# Design review: a nanobody against a DUF3037 domain-containing protein

The target's only tryptophan sits in a helix at the edge of this site, with a phenylalanine from a neighbouring strand close by. Together they offer a binder a broad, greasy, aromatic surface. The rest of the site is mostly strand, with exposed leucines and a valine at one end and a loop carrying an aspartate near the phenylalanine.

The target is a DUF3037 domain-containing protein from Duganella, and the sequence used may be one domain of it. The binder is a nanobody of 116 residues. Structures and outcomes alike are computed predictions, not laboratory measurements, and whether any of these designs binds is unknown.

Target sequence: MANSIMTAACHYAIVRFTPFIETGEFANVGVVIFSPDARYFGFKLLSSDFTRVTDFFRTLDAKVVKSTMSSLRDELERLSNLMSQPGTPNRSGIWTELIKPRETMLRFSDSRLVLAQDCQSKLIELYDYYVDHEKARIR

Starting nanobody sequence: QVQLQESGGGLVQPGGSLRLSCAASGDTSRIALMGWYRQSPGKQRELVATILEDGDTGHVYSVKGRFTISRENAKNAWYLQMNSLKPEDTGVYYCHASTLDFDTSWGQGTQVTVSS

Predicted complex (target, then binder):
Amino acid sequence: MANSIMTAACHYAIVRFTPFIETGEFANVGVVIFSPDARYFGFKLLSSDFTRVTDFFRTLDAKVVKSTMSSLRDELERLSNLMSQPGTPNRSGIWTELIKPRETMLRFSDSRLVLAQDCQSKLIELYDYYVDHEKARIR
Amino acid sequence: QVQLQESGGGLVQPGGSLRLSCAASGDTSRIALMGWYRQSPGKQRELVATILEDGDTGHVYSVKGRFTISRENAKNAWYLQMNSLKPEDTGVYYCHASTLDFDTSWGQGTQVTVSS
């Protein structure tokens, strides 16, 4: 049926590295995305080249940045595995809890909505736009 | 809480047009996603069209080019313009609203019948 070809509502949030509570300055370091209808959760994080962060926050120890990002990646991988299991209840609640505002070095933007044919492809587009500016025009 | 009420359904000949309206009342400020679903005889309720707070829209393939979703700026009403209607468009049409934390509201439904 043609009704199976549909634009999905994709919920997303930007992952922000926010080392200074006082100033509120941050660097975008990733994107997380969720679609309950497509039963999809995905993420993409800055991985091997942290100069985006260390050039902006020159007083930060690069080992701290790397360790912090590695811990988040491990957490998001575990969450992705949980979200992929057919019997997982309350996926929307899990998403809401993940992105909840916290007083931590890695924080999430507010949840946002976009329509897309495929949330996995949209994730890559959002990452390129918000994190990897070499593939997008300067904003 | 958000309450939704549909109007504009009815009986129409193939090739005809109808305009469905959804009126929203209550706490409409939190609405992030608005839409229309339909339930055809013998089938499950399925999405027809969606509109986001920023005005972006999506339509299922079977209605693209024939149906157009639109909304008021204040998120208290949205519409489904249905042109070139076919018998397979027959069903109960429900307006739908949702928030970013997945609070969902449904209307009571309005019957659309396209008779040959």

Numbering runs sequentially along each chain as shown, so the nanobody positions do not follow an antibody numbering scheme.

In the starting model, the binder's F102, in CDR3, sat among the target's H11, F34, P36, S92 and W95. The binder's L52, in CDR2, lay against the target's L113, V114 and L115. Around it, the binder's L33 (CDR1) and L100 (CDR3) both met L113, and its T50 (CDR2) met L115. Below, "the parent sequence" means the best design so far, to which each variant was compared.

## L to I at position 52, with D to L at position 56

This variant changed two CDR2 residues, L to I at position 52 and D to L at position 56. Its recognition of the target was predicted to be much poorer, and the parent sequence stayed as it was. In the parent, the binder's L52 covered the target's L113, V114 and L115, while D56 only grazed L115. The model did not settle on a placement for the variant, so its new contacts cannot be read. Both substitutions kept or added greasy character, so polarity at position 52 does not explain the fall, and the pair cannot be separated.

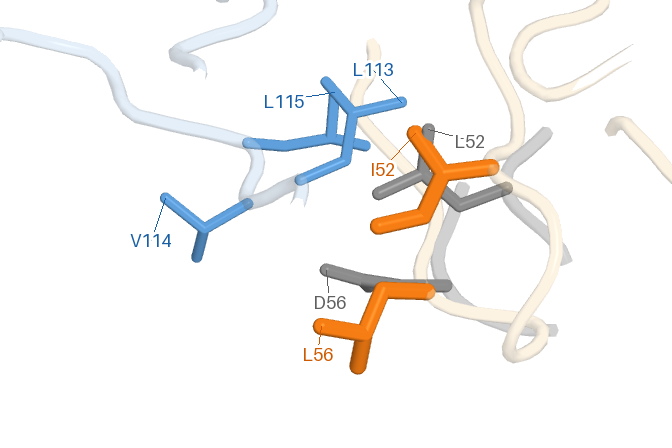
The binder's L52I and D56L substitutions, with the old side chains in gray, the new ones in orange and the target's L113, V114 and L115 in blue. Throughout, dashed lines are the polar contacts of just the one model drawn; a bond that most other predictions lack is treated as absent in the text.

## T to K at position 50

Here a single CDR2 residue changed, T to K at position 50. The interaction made by this variant was predicted to gain strength over the parent sequence, and the substitution was carried forward. The binder's T50 had rested against the target's L115. K50 instead formed a salt bridge with the target's D37. Opposite charges attract, which is the likely reason for the gain: the lysine answered an acidic residue that the threonine had left unpaired.

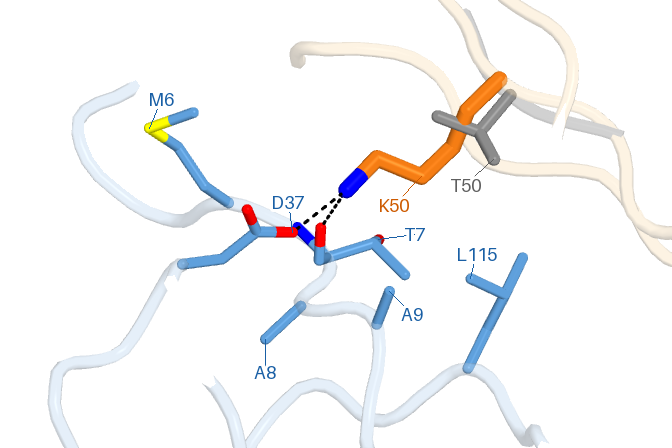
The binder's T50K substitution beside the target's M6, T7, A8, A9, D37 and L115.

## F to Y at position 102

The next variant replaced the CDR3 aromatic, F to Y at position 102. Binding to the target was predicted to drop sharply, and the parent sequence was kept. The binder's F102 had been in contact with the target's H11, F34, P36, S92 and W95. With tyrosine, no trustworthy placement emerged. Tyrosine keeps the aromatic ring and adds a hydroxyl, so a plausible inference is that this largely nonpolar pocket poorly tolerated the extra polar group.

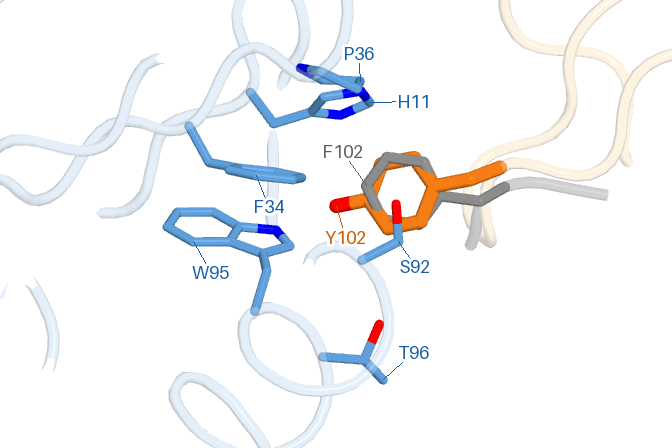
The binder's F102Y substitution with the target's H11, F34, P36, S92, W95 and T96.

## M to V at position 34, with D to E at position 56

Two substitutions were made together, M to V at position 34 in CDR1 and D to E at position 56 in CDR2. With both swapped in, the nanobody was predicted to end up a stronger binder, and both were carried forward. Position 34 had no steady contact with the target before or after. At position 56, D56 had only grazed the target's L115, whereas E56 lay against it and hydrogen-bonded to its backbone. Glutamate's longer side chain may account for that added reach, but the gain belongs to the pair, since neither substitution was tested alone.

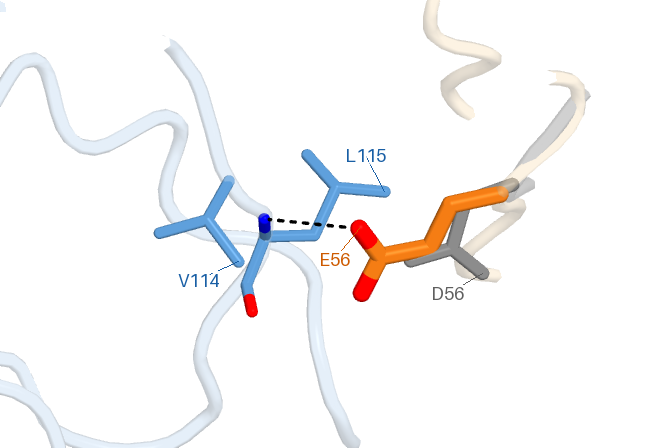
The binder's D56E substitution with the target's V114 and L115.

## G to S at position 58

This variant made one change in CDR2, G to S at position 58. Its affinity probably sank below that of the parent sequence, by prediction, and the substitution was dropped. The binder's G58 had lightly touched the target's I5, M6, T7 and L115. S58 made firmer contact with T7, yet that brought no predicted benefit. Glycine has no side chain, so even a small one may have been unwelcome in this close space.

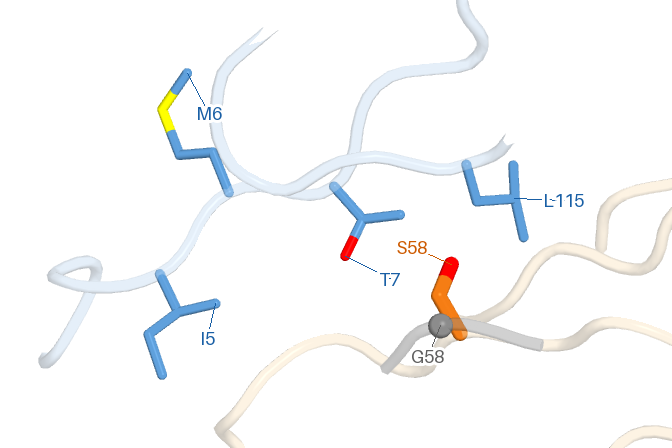
The binder's G58S substitution with the target's I5, M6, T7 and L115.

## L to F at position 33, with L to I at position 52

It was L to F at position 33, in CDR1, together with L to I at position 52, in CDR2, that was being evaluated. The resulting nanobody was predicted to be a far looser binder of the target than the parent sequence, which stayed in place. The binder's L33 had lightly touched the target's A9 and L113, and F33 pressed more firmly on both. I52 still met L113, V114 and L115, just as L52 had. The listed contacts therefore do not explain the loss, and neither substitution can be singled out.

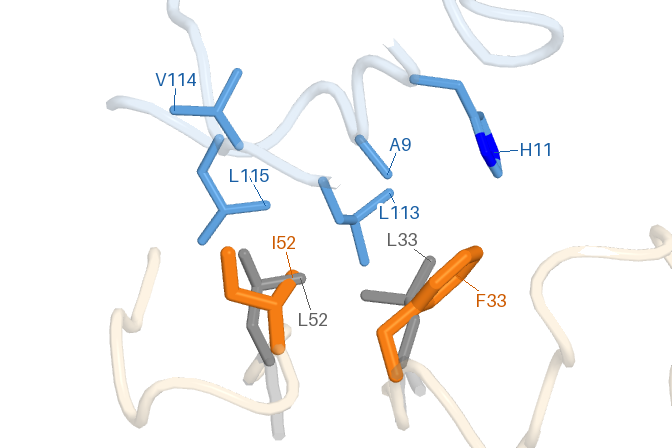
The binder's L33F and L52I substitutions with the target's A9, H11, L113, V114 and L115.

## A to L at position 32

A single CDR1 residue was enlarged, A to L at position 32. In this variant, recognition of the target was predicted to be much poorer, and the parent sequence was retained. The small A32 had only brushed the target's L113, and the model gave no reliable placement for L32. Leucine is as greasy as the surface it would face but bulkier than alanine, so size is the likelier problem.

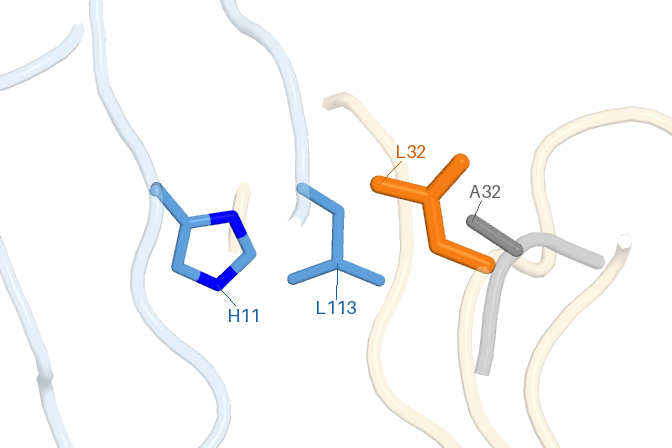
The binder's A32L substitution with the target's H11 and L113.

## S to D at position 29, with L to I at position 100

This variant paired S to D at position 29, in CDR1, with L to I at position 100, in CDR3. Its interaction with the target was predicted to keep the strength of the parent sequence, which was left unchanged. Position 29 had no steady contact with the target in either version. The binder's L100 had rested on the target's L113, while I100 touched S111 and R112 as well. Leucine and isoleucine are similar in size and greasiness, which fits the level result.

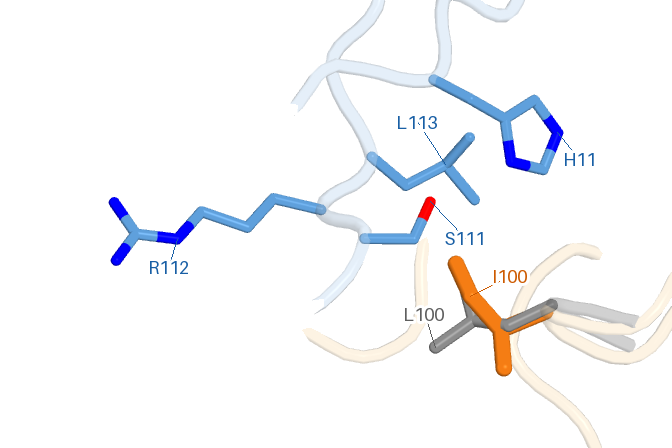
The binder's L100I substitution with the target's H11, S111, R112 and L113.

## D to G at position 54, with L to I at position 100

L to I at position 100 was tried again, this time with D to G at position 54 in CDR2. Binding to the target was predicted to stay level, and neither substitution was adopted. The binder's D54 had no steady contact with the target, nor did G54. I100 again reached the target's S111 and R112 besides L113. Removing the negative charge at position 54 made no visible difference in this pairing, as might be expected of a residue away from the contacts.

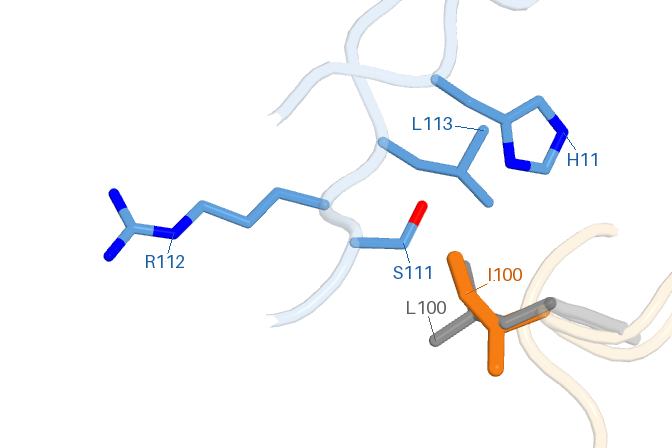
The binder's L100I substitution, from the variant that also carried D54G, with the target's H11, S111, R112 and L113.

## L to I at position 100, with D to N at position 101

The neighbouring CDR3 residues changed together, L to I at position 100 and D to N at position 101. With both swapped in, the nanobody was predicted to bind just like the parent sequence, which remained the reference. I100 made the same wider set of contacts with the target's S111, R112 and L113. Position 101 had no steady contact with the target as aspartate or as asparagine, so losing its charge would be expected to matter little.

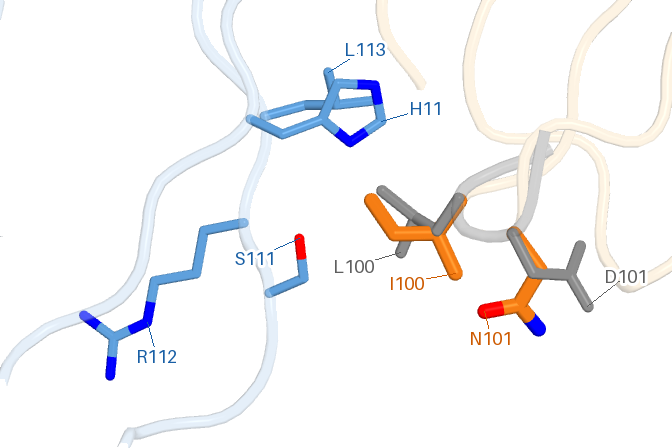
The binder's L100I and D101N substitutions with the target's H11, S111, R112 and L113.

## T to V at position 57

One CDR2 residue changed here, T to V at position 57. The variant's affinity probably stayed level with the parent sequence, by prediction, and the substitution was not carried forward. The binder's T57 had lightly touched the target's L115, and V57 lightly touched L115 and M6. The two side chains are close in size, and with contact this light, trading a hydroxyl for a methyl group apparently counted for little.

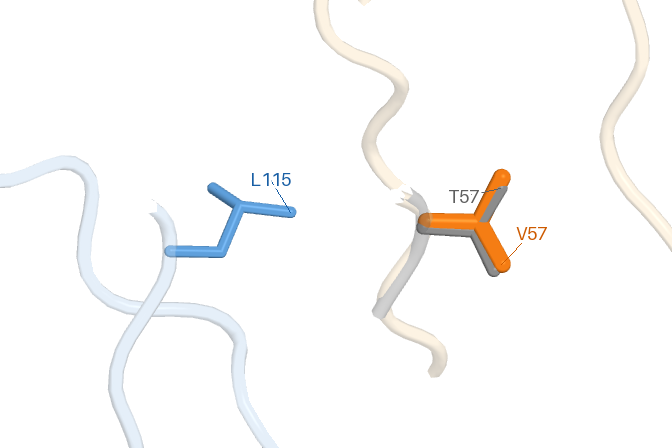
The binder's T57V substitution with the target's L115.

## F to M at position 102

It was F to M at position 102, in CDR3, that was being evaluated, and the resulting nanobody was predicted to be a far looser binder of the target than the parent sequence. The phenylalanine stayed. M102 still touched all five target residues that F102 had met: H11, F34, P36, S92 and W95. The binder's L100 even gained a contact with the target's R112. The contact list alone therefore does not explain the fall. Methionine is greasy but not aromatic, so the lost ring is the likely reason.

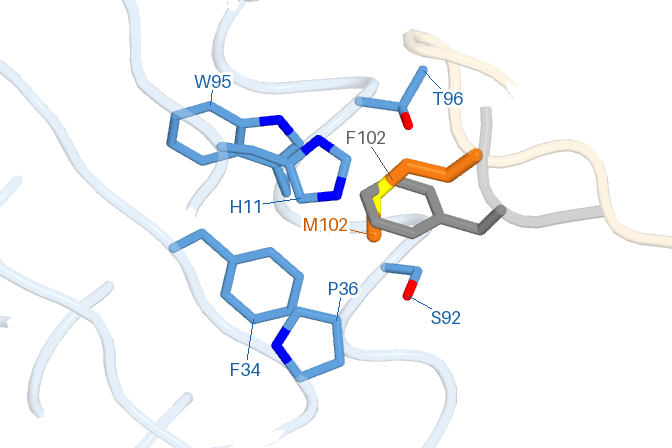
The binder's F102M substitution with the target's H11, F34, P36, S92, W95 and T96.

## G to D at position 58

This variant placed an acidic residue in CDR2, G to D at position 58. Recognition of the target was predicted to be poorer, and glycine was kept. D58 touched the target's M6 and T7 and hydrogen-bonded to T7, including its backbone. Meanwhile the binder's K50 lost its salt bridge with the target's D37 and moved against M6. The new hydrogen bonds may simply not have repaid that loss.

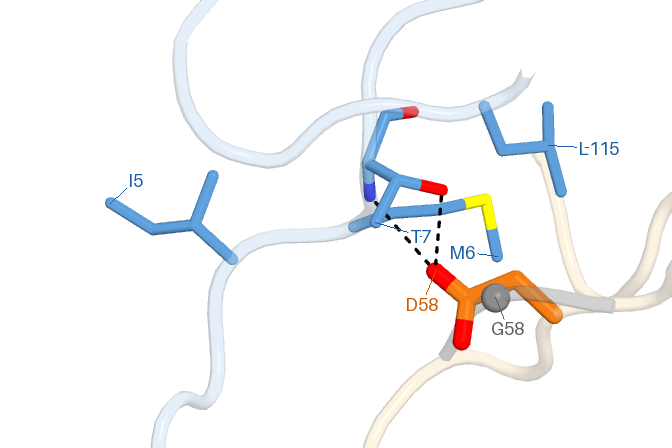
The binder's G58D substitution with the target's I5, M6, T7 and L115.

## L to F at position 52, with G to R at position 58

Two CDR2 residues grew larger together, L to F at position 52 and G to R at position 58. The interaction made by this variant was predicted to lose a great deal of strength against the parent sequence, which was kept. The binder's L52 had covered the target's L113, V114 and L115, and G58 had lightly touched I5, M6, T7 and L115. Neither replacement had a dependable modelled position. Added bulk is a reasonable suspect, but the two substitutions cannot be told apart.

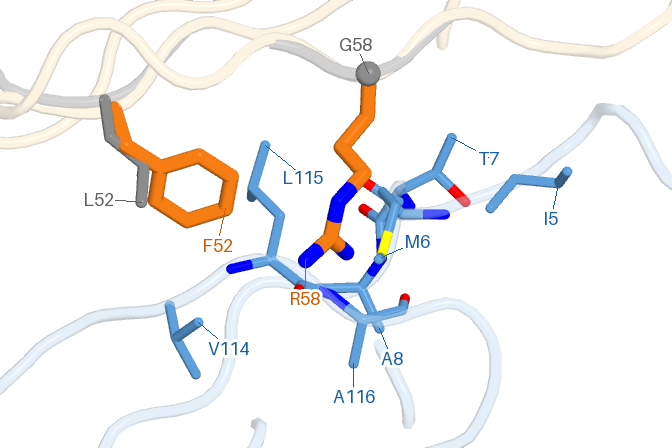
The binder's L52F and G58R substitutions, with the variant laid onto the earlier design's pose, and the target's I5, M6, T7, A8, V114, L115 and A116.

## L to F at position 52, with L to E at position 100

L to F at position 52, in CDR2, returned alongside L to E at position 100, in CDR3. Binding to the target was predicted to drop sharply, and the parent sequence was unchanged. In the parent, the binder's L52 and L100 both met the target's L113. No confident placement was found for either new residue. A charged glutamate suits a greasy leucine poorly, which may have contributed, though the pairing leaves its share unknown.

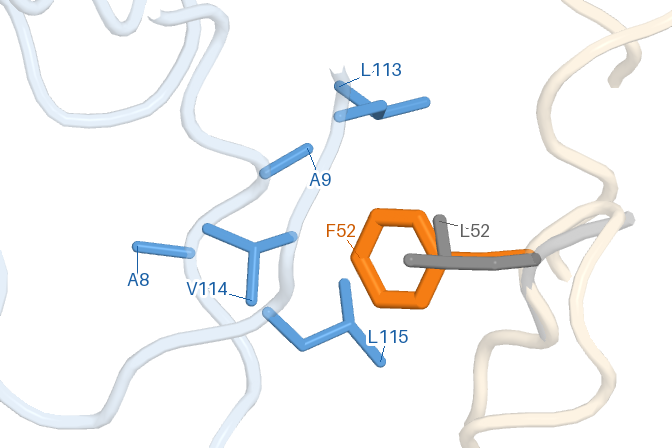
The binder's L52F substitution, with the variant laid onto the earlier design's pose, and the target's A8, A9, L113, V114 and L115.

## E to D at position 56, with T to S at position 57

Two neighbouring CDR2 residues were shortened or trimmed, E to D at position 56 and T to S at position 57. With both swapped in, the nanobody was predicted to bind just like the parent sequence, and neither was adopted. The binder's E56 had hydrogen-bonded to the backbone of the target's L115 and lain against it, while D56 only grazed it. S57 touched L115 as lightly as T57 had. Losing the hydrogen bond carried no clear predicted cost here, so its value remains uncertain.

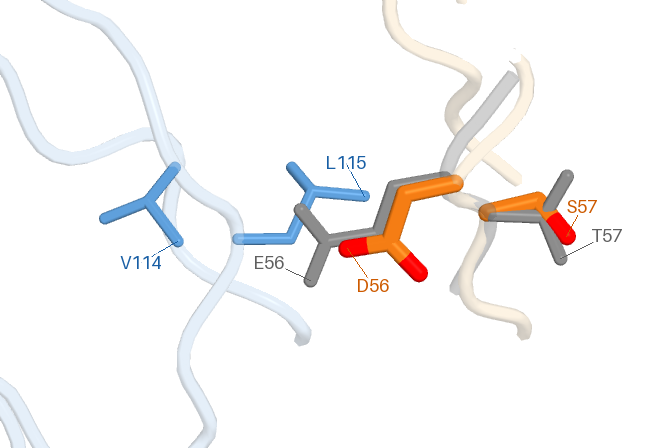
The binder's E56D and T57S substitutions with the target's V114 and L115.

## The best design

The best design carried three substitutions relative to the start: T to K at position 50, M to V at position 34 and D to E at position 56. It was predicted to be a much stronger binder than the starting nanobody, with moderate confidence in its modelled interface.

Final nanobody sequence: QVQLQESGGGLVQPGGSLRLSCAASGDTSRIALVGWYRQSPGKQRELVAKILEDGETGHVYSVKGRFTISRENAKNAWYLQMNSLKPEDTGVYYCHASTLDFDTSWGQGTQVTVSS

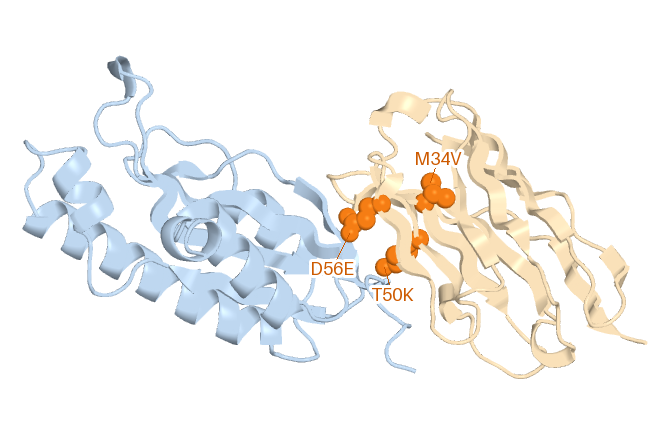
The whole final complex, with the target in pale blue, the binder in pale orange and the side chains that differ from the start as orange spheres.

In that model, the binder's K50 kept its salt bridge with the target's D37, hydrogen-bonded to the backbone of T7 and touched L115. Two framework residues contributed at the edge: L47 met the target's T7, and Y61 met M1, N3 and S4.

## What this target wants from a binder

The predictions favored a plain aromatic ring at binder position 102, facing the target's F34 and W95. Tyrosine and methionine each fared far worse alone, so phenylalanine's combination of ring and nonpolar surface appears to matter.

They also favored a positive charge at position 50 to meet the target's D37. Lysine gave the one gain that can be credited to a single substitution, and changes nearby should leave that salt bridge intact.

Against the target's L113, V114 and L115, the binder needs greasy side chains that fit. Leucine at position 52 is the cautious choice: isoleucine and phenylalanine appeared only in variants that fell far behind, though always with a partner. Position 100 accepted leucine or isoleucine equally in three pairings, while glutamate appeared only in a poor pair. Position 32 favored small alanine over leucine. Phenylalanine at position 33 remains unresolved.

Position 58 favored glycine. Serine and aspartate both did worse alone despite gaining contacts, and arginine fell far behind in a pair. At position 56, glutamate arrived with a gain shared with valine at position 34, yet aspartate later held level, so either acid looks acceptable. Position 57 tolerated small changes, as did positions 29, 54 and 101 in the pairs tested.

The broader lesson is that more contacts did not reliably mean stronger predicted binding. On this site, the predictions favored matching shape and charge over filling space.